Q: The target is an HTH domain-containing protein from Enterobacterales.

Target sequence: MASRRKSELEQMVIEVLKRSKEPLSLLKITEKIIEVAPSLLRGATPSNSLYSIIYKREKRREADGDAAVFLRLNKGRLVYYTLADKKK

Starting binder: QELEDEIEDIDDMLKHLQQQKEALVEALRAGNLSGEELKEVKEQLREVAMMIRFWERRRAELAAAAAQQ

Predicted starting complex, target first:
Amino acid sequence: MASRRKSELEQMVIEVLKRSKEPLSLLKITEKIIEVAPSLLRGATPSNSLYSIIYKREKRREADGDAAVFLRLNKGRLVYYTLADKKK
Amino acid sequence: QELEDEIEDIDDMLKHLQQQKEALVEALRAGNLSGEELKEVKEQLREVAMMIRFWERRRAELAAAAAQQ
């Protein structure tokens, strides 16, 4: 049941990360998406949709031999996300 | 089938979330966090814990559905 909503959600994550000057936590990304497109994220824990989309899309890209789009960064014990193409 | 593939994806996500949770708990126990780091660790830990509960529930639902096939 792939849907345009899941594709739109991934694209919105990309746009949020493009505009950010720094890597963002999953919670911060969720907050920014809710501000502009709340219908894409529903439920008590909207971060779950983001986590699942990032996981599944990167898994699909890896299986297909495609380059990663997202980079998961560890800063100490904290986890943040940025775009794989960002050099800053 | 597709239900079992989805369960496998959930199991992998839960594995990574549990690892993240354990790292965050260890950071709290070590006690070397700045005020801002401590706040962020608590926020990420709260979020990870809620995500784990969500995916565990979802897994149970899918496992029950798969058993009915």

A: All structures and outcomes here come from a prediction model, with nothing measured in a lab.

Q: What does Q44G do in the binder's second helix?

A: Predicted binding is greatly reduced. Q44 rests against the target's L78 and hydrogen-bonds to the backbone of V79. Glycine has no side chain for either job and tends to loosen helices, which may be why no reliable complex emerges.

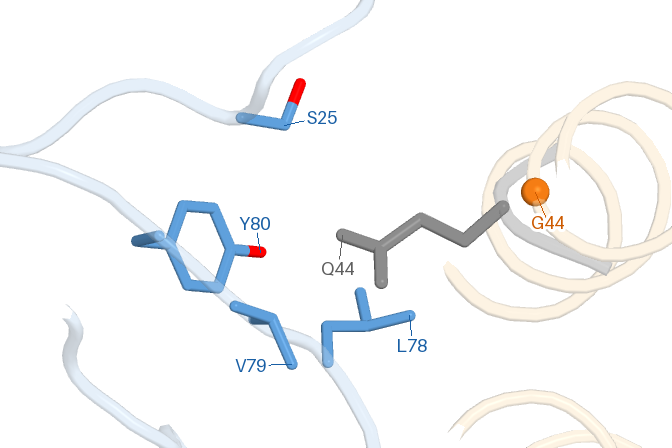
Q44G near the target's S25, L78, V79 and Y80, with the old side chain gray, the new one orange and target residues blue. The close-ups each come from a single predicted structure, whose polar contacts are dashed; the text follows the consensus of the predictions, so the two can differ.

Q: And D9E, in the first helix?

A: It is expected to hurt. D9 lies against the target's Y55 and forms a salt bridge with K59. The longer glutamate pairs with the target's K56 instead, and the binder's E6 loses its own bridge there. The charge is the same, so reach seems to matter.

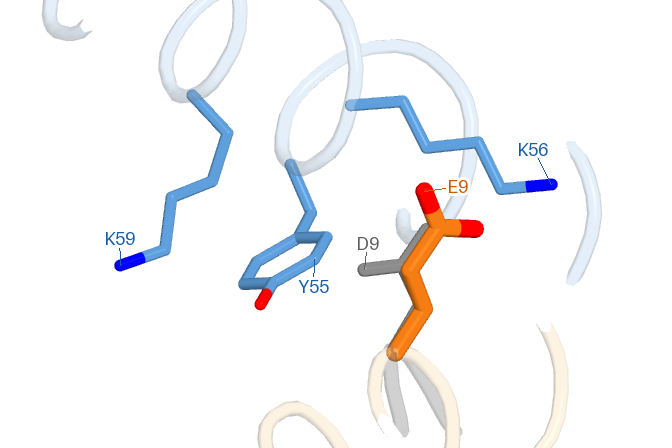
D9E with the target's Y55, K56 and K59.

Q: How does Q20R fare?

A: Predicted binding is reduced. Both side chains touch the target's V79, but arginine brings a positive charge close to the target's R72, so repulsion is a likely cause. The binder's E47 also trades its hydrogen bond to the target's S47 for contact with L26.

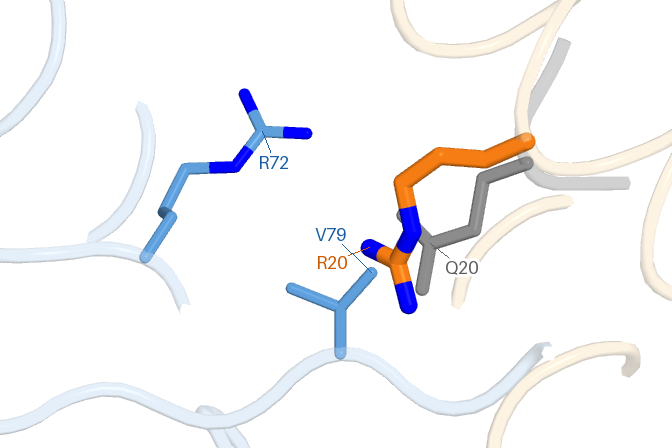
Q20R with the target's R72 and V79.

Q: What about W55F, in the second helix?

A: This is expected to help. Tryptophan hydrogen-bonds to the target's N48 and sits against N48 and S52, while phenylalanine settles against Y51. The smaller ring may fit well enough to outweigh the lost bond. W55F is carried forward.

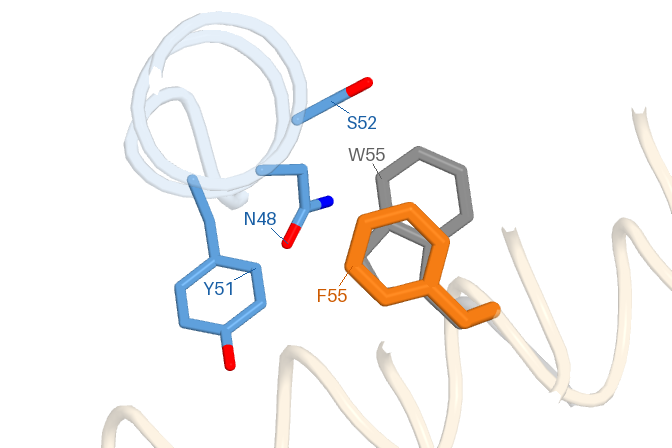
W55F with the target's N48, Y51 and S52.

Q: With that in place, what does A27V do?

A: Predicted binding is reduced relative to the best design so far. Alanine and valine both touch the target's R77, so the contacts don't explain it. Branched valine may suit the helix or the space less well.

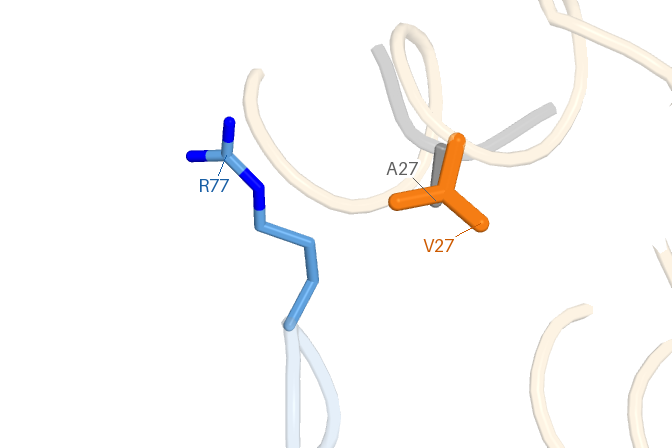
A27V with the target's R77.

Q: And V48A?

A: Predicted binding is essentially unchanged. Neither side chain makes lasting contact with the target, and valine stays.

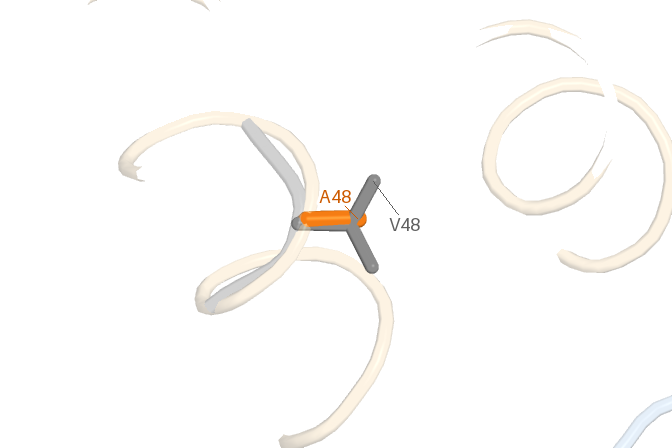
V48A, with no target residue close enough to draw.

Q: What happens with H16Y?

A: It is expected to hurt badly. Histidine only grazes the target's Y51, and with tyrosine the model cannot place the binder confidently. The larger ring may crowd this spot.

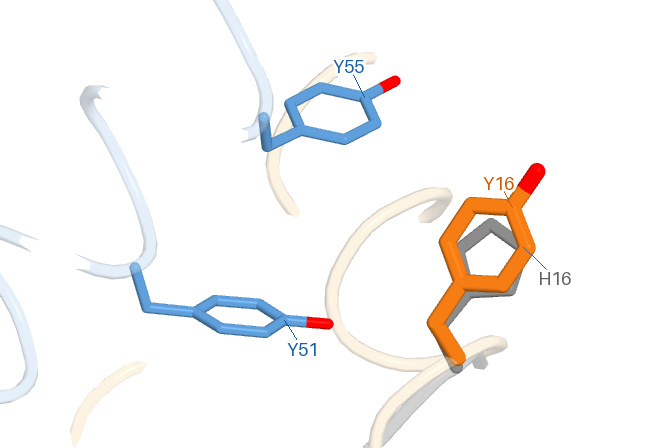
H16Y with the target's Y51 and Y55.

Q: How does V41W+E43H do?

A: Predicted binding falls sharply. V41 nestles against the target's L78, which the bulky tryptophan hardly reaches. Histidine at 43 makes fuller contact with the target's L27 than glutamate does. Weaker packing at L78 is a plausible cause, but neither change is tested alone.

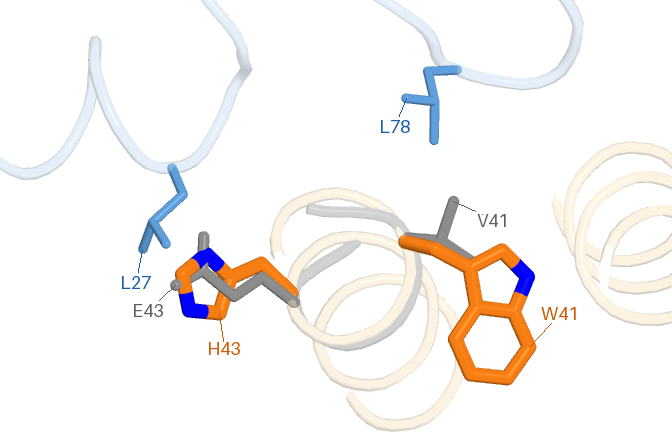
V41W+E43H with the target's L27 and L78.

Q: And E26N+E47M?

A: The pair is expected to hurt greatly. The binder's E26 lies along the target's R77, and its E47 touches and hydrogen-bonds to the target's S47. Afterward there is no dependable binding arrangement. Methionine cannot replace that bond and asparagine is shorter and uncharged, so either could contribute.

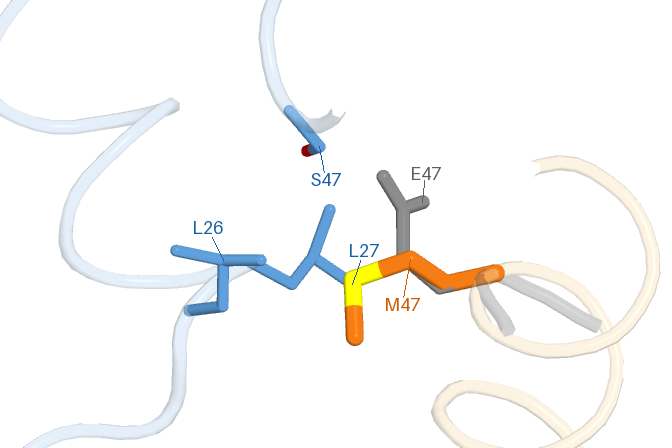
E47M with the target's L26, L27 and S47.

Q: What does D12F do in the first helix?

A: Predicted binding is much reduced. D12 both touches and hydrogen-bonds to the target's Y55. Phenylalanine adds bulk and cannot make that bond, which may explain why the modelled complex becomes uncertain.

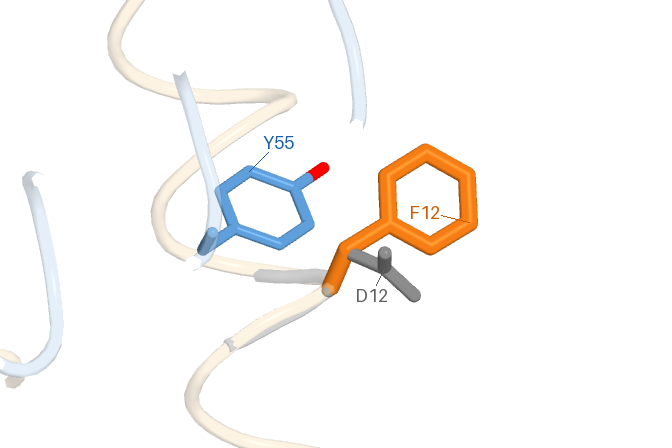
D12F with the target's Y55.

Q: What about E26Q?

A: Predicted binding holds about level. Glutamine only brushes the target's R77, where glutamate lies against it, so the charge and closer contact appear dispensable. E26 is retained.

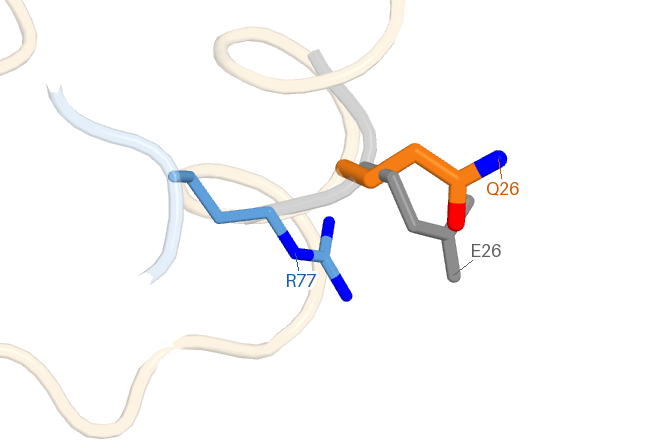
E26Q with the target's R77.

Q: And E43D?

A: It is expected to make little difference. Both acids only skim the target's L27, so shortening the side chain gives up little. The change is not kept.

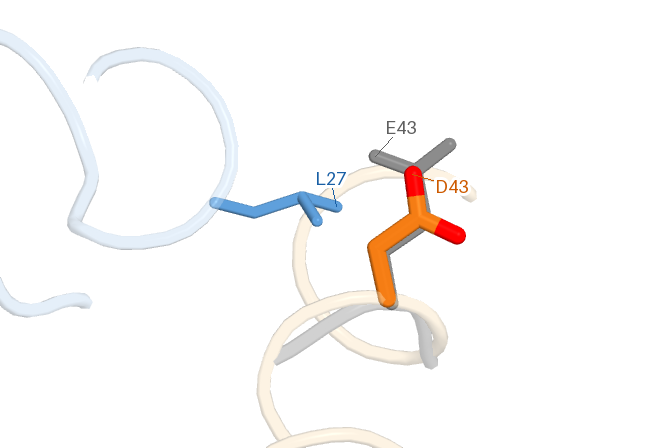
E43D with the target's L27.

Q: How does H16Q fare?

A: Predicted binding is improved. Where histidine just grazes the target's Y51, glutamine hydrogen-bonds to Y51 and R72 and rests against R72. A slim, flexible polar side chain seems to suit this spot better than either ring.

Elsewhere, the binder's D12 gains a salt bridge with the target's K59, and E40 gains contact with Y80. The binder's D9 and E47 lose packing against the target's Y55 and S47, respectively. H16Q joins W55F in the best design so far.

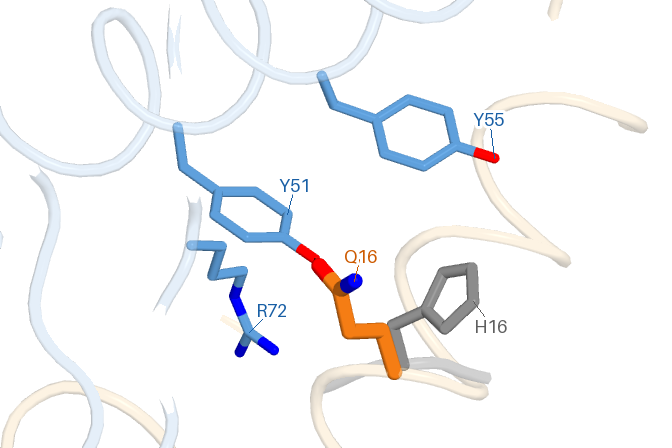
H16Q with the target's Y51, Y55 and R72.

Q: What does E40L+Q44I do in the second helix?

A: A large loss of binding is predicted. E40 touches the target's L78 and Y80, while Q44 touches L78 and V79 and hydrogen-bonds to the V79 backbone. Hydrophobic replacements might seem suited to those neighbors, yet no trustworthy complex results. Like glycine, isoleucine cannot supply that bond, though E40L may share the blame.

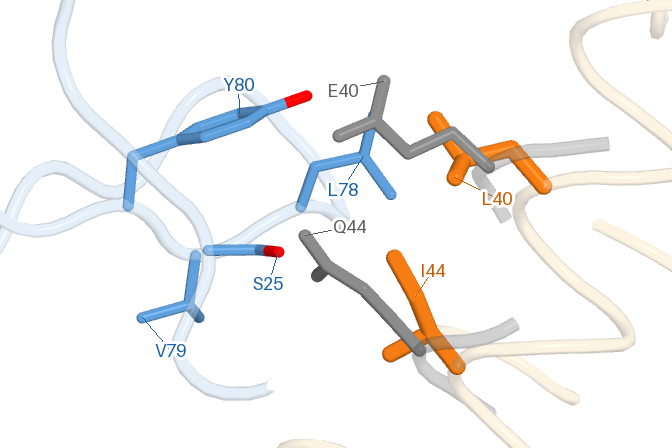
E40L+Q44I with the target's S25, L78, V79 and Y80.

Q: And Q1S+F54G?

A: Together they are expected to help. Position 1, at the binder's tip, has no lasting target contact either way. F54 leans on the target's N48, which glycine scarcely touches. The binder's M51 gains contact with the target's S47 and a backbone hydrogen bond with N48, and D9 returns to the target's Y55. The binder's D12 and Q16 lose their bonds to K59 and R72, respectively.

Removing the ring may let the helix settle closer, but neither change is isolated. Both are carried forward.

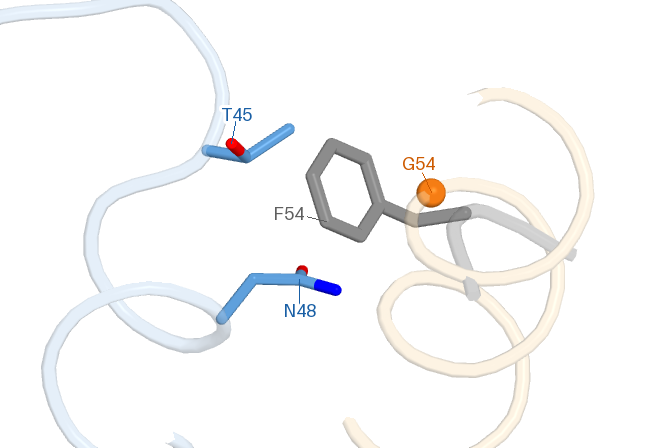
F54G with the target's T45 and N48.

Q: What about L14I?

A: Predicted binding is about the same. Neither side chain engages the target consistently, and leucine stays.

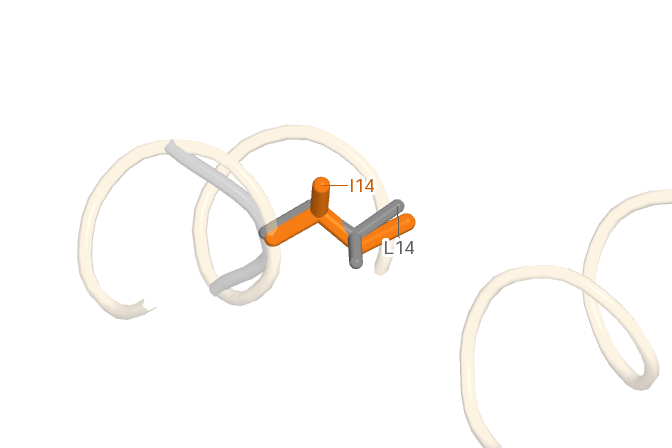
L14I, with no target residue near enough to show.

Q: How does A23S do in the first helix?

A: Predicted binding is effectively unchanged. Alanine rests against the target's R77, while serine forms hydrogen bonds with it, one involving backbone. These may merely replace bonds to water, and the change is not adopted.

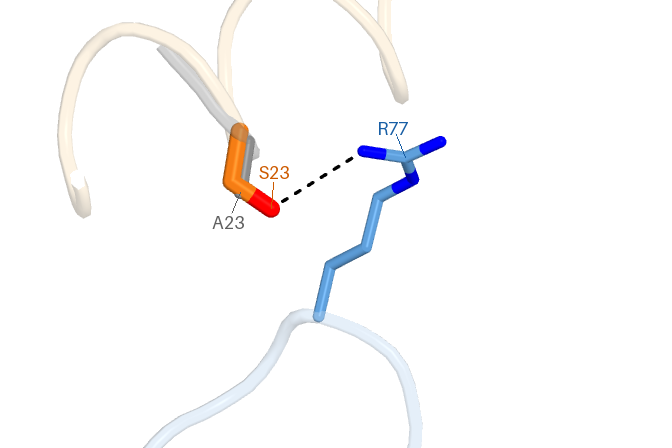
A23S with the target's R77.

Q: And A23S+E37Y?

A: No clear effect on binding is expected. Serine again bonds to the target's R77, and the binder's L24 gains contact there. Tyrosine reaches the target's L78, whereas E37 has no steady partner. However, the binder's E47 loses contact with the target's L26 and its bond to the L27 backbone, so gains and losses may cancel. Neither change is kept.

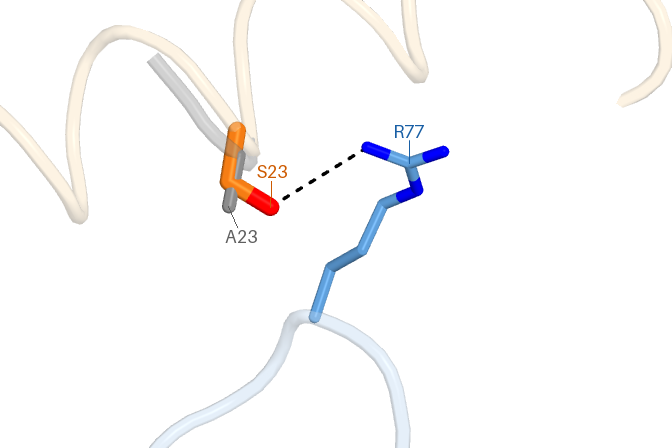
A23S, from A23S+E37Y, with the target's R77.

Q: What about A23S+E56K?

A: Predicted binding barely moves. Serine swaps alanine's packing for a hydrogen bond to the target's R77, and the binder's position 56 stays out of steady contact with either charge. This pair is also set aside.

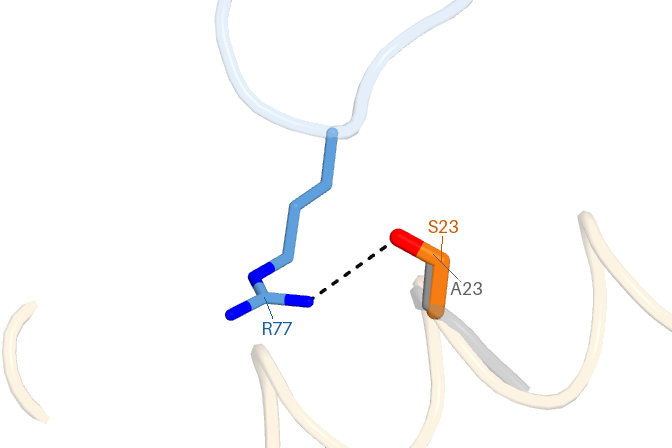
A23S, from A23S+E56K, with the target's R77.

Q: Which design is best overall?

A: It is Q1S+H16Q+F54G+W55F, with a confidently modelled interface and predicted binding far better than at the start.

Final binder: SELEDEIEDIDDMLKQLQQQKEALVEALRAGNLSGEELKEVKEQLREVAMMIRGFERRRAELAAAAAQQ

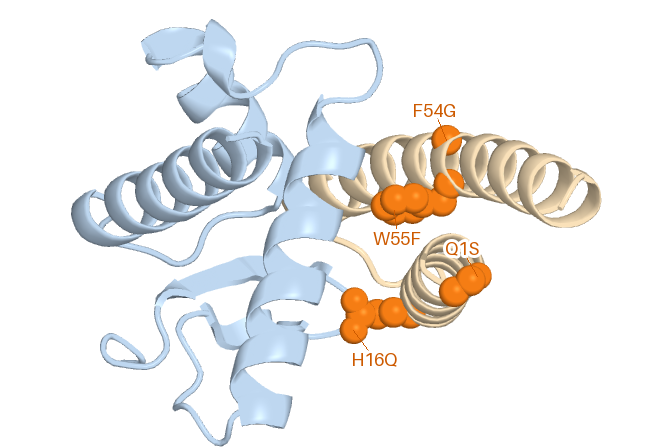
The whole final complex, with the target pale blue, the binder pale orange and side chains that differ from the start as orange spheres.

Q: What does this target want from a binder?

A: On the binder's first helix, the predictions favor acids facing the target's Y55, K56 and K59: glutamate at 6 and the shorter aspartate at 9 and 12. They favor neutral, polar glutamine at 16 and 20, near the target's Y51 and R72, and a small alanine at 27 beside R77. The binder's M13 and L17 supply hydrophobic packing on the target's Y51, though neither is varied.

On the second helix, they favor Q44 for its bond to the target's V79 backbone, and phenylalanine over tryptophan at 55. The binder's E40 and V41 cover the target's L78, and E47 bonds to S47 and the L27 backbone, but these are changed only in pairs. The binder's M51, never varied, lies among the target's L26, S47, N48 and Y51. Glycine at 54 is favored in combination with Q1S.

The predictions argue against large rings at the binder's 12 and 16, a positive charge at 20, valine at 27, and losing the hydrogen bond at 44. Extra hydrogen bonds to the target's R77 and the tested changes away from the interface bring no expected gain on their own.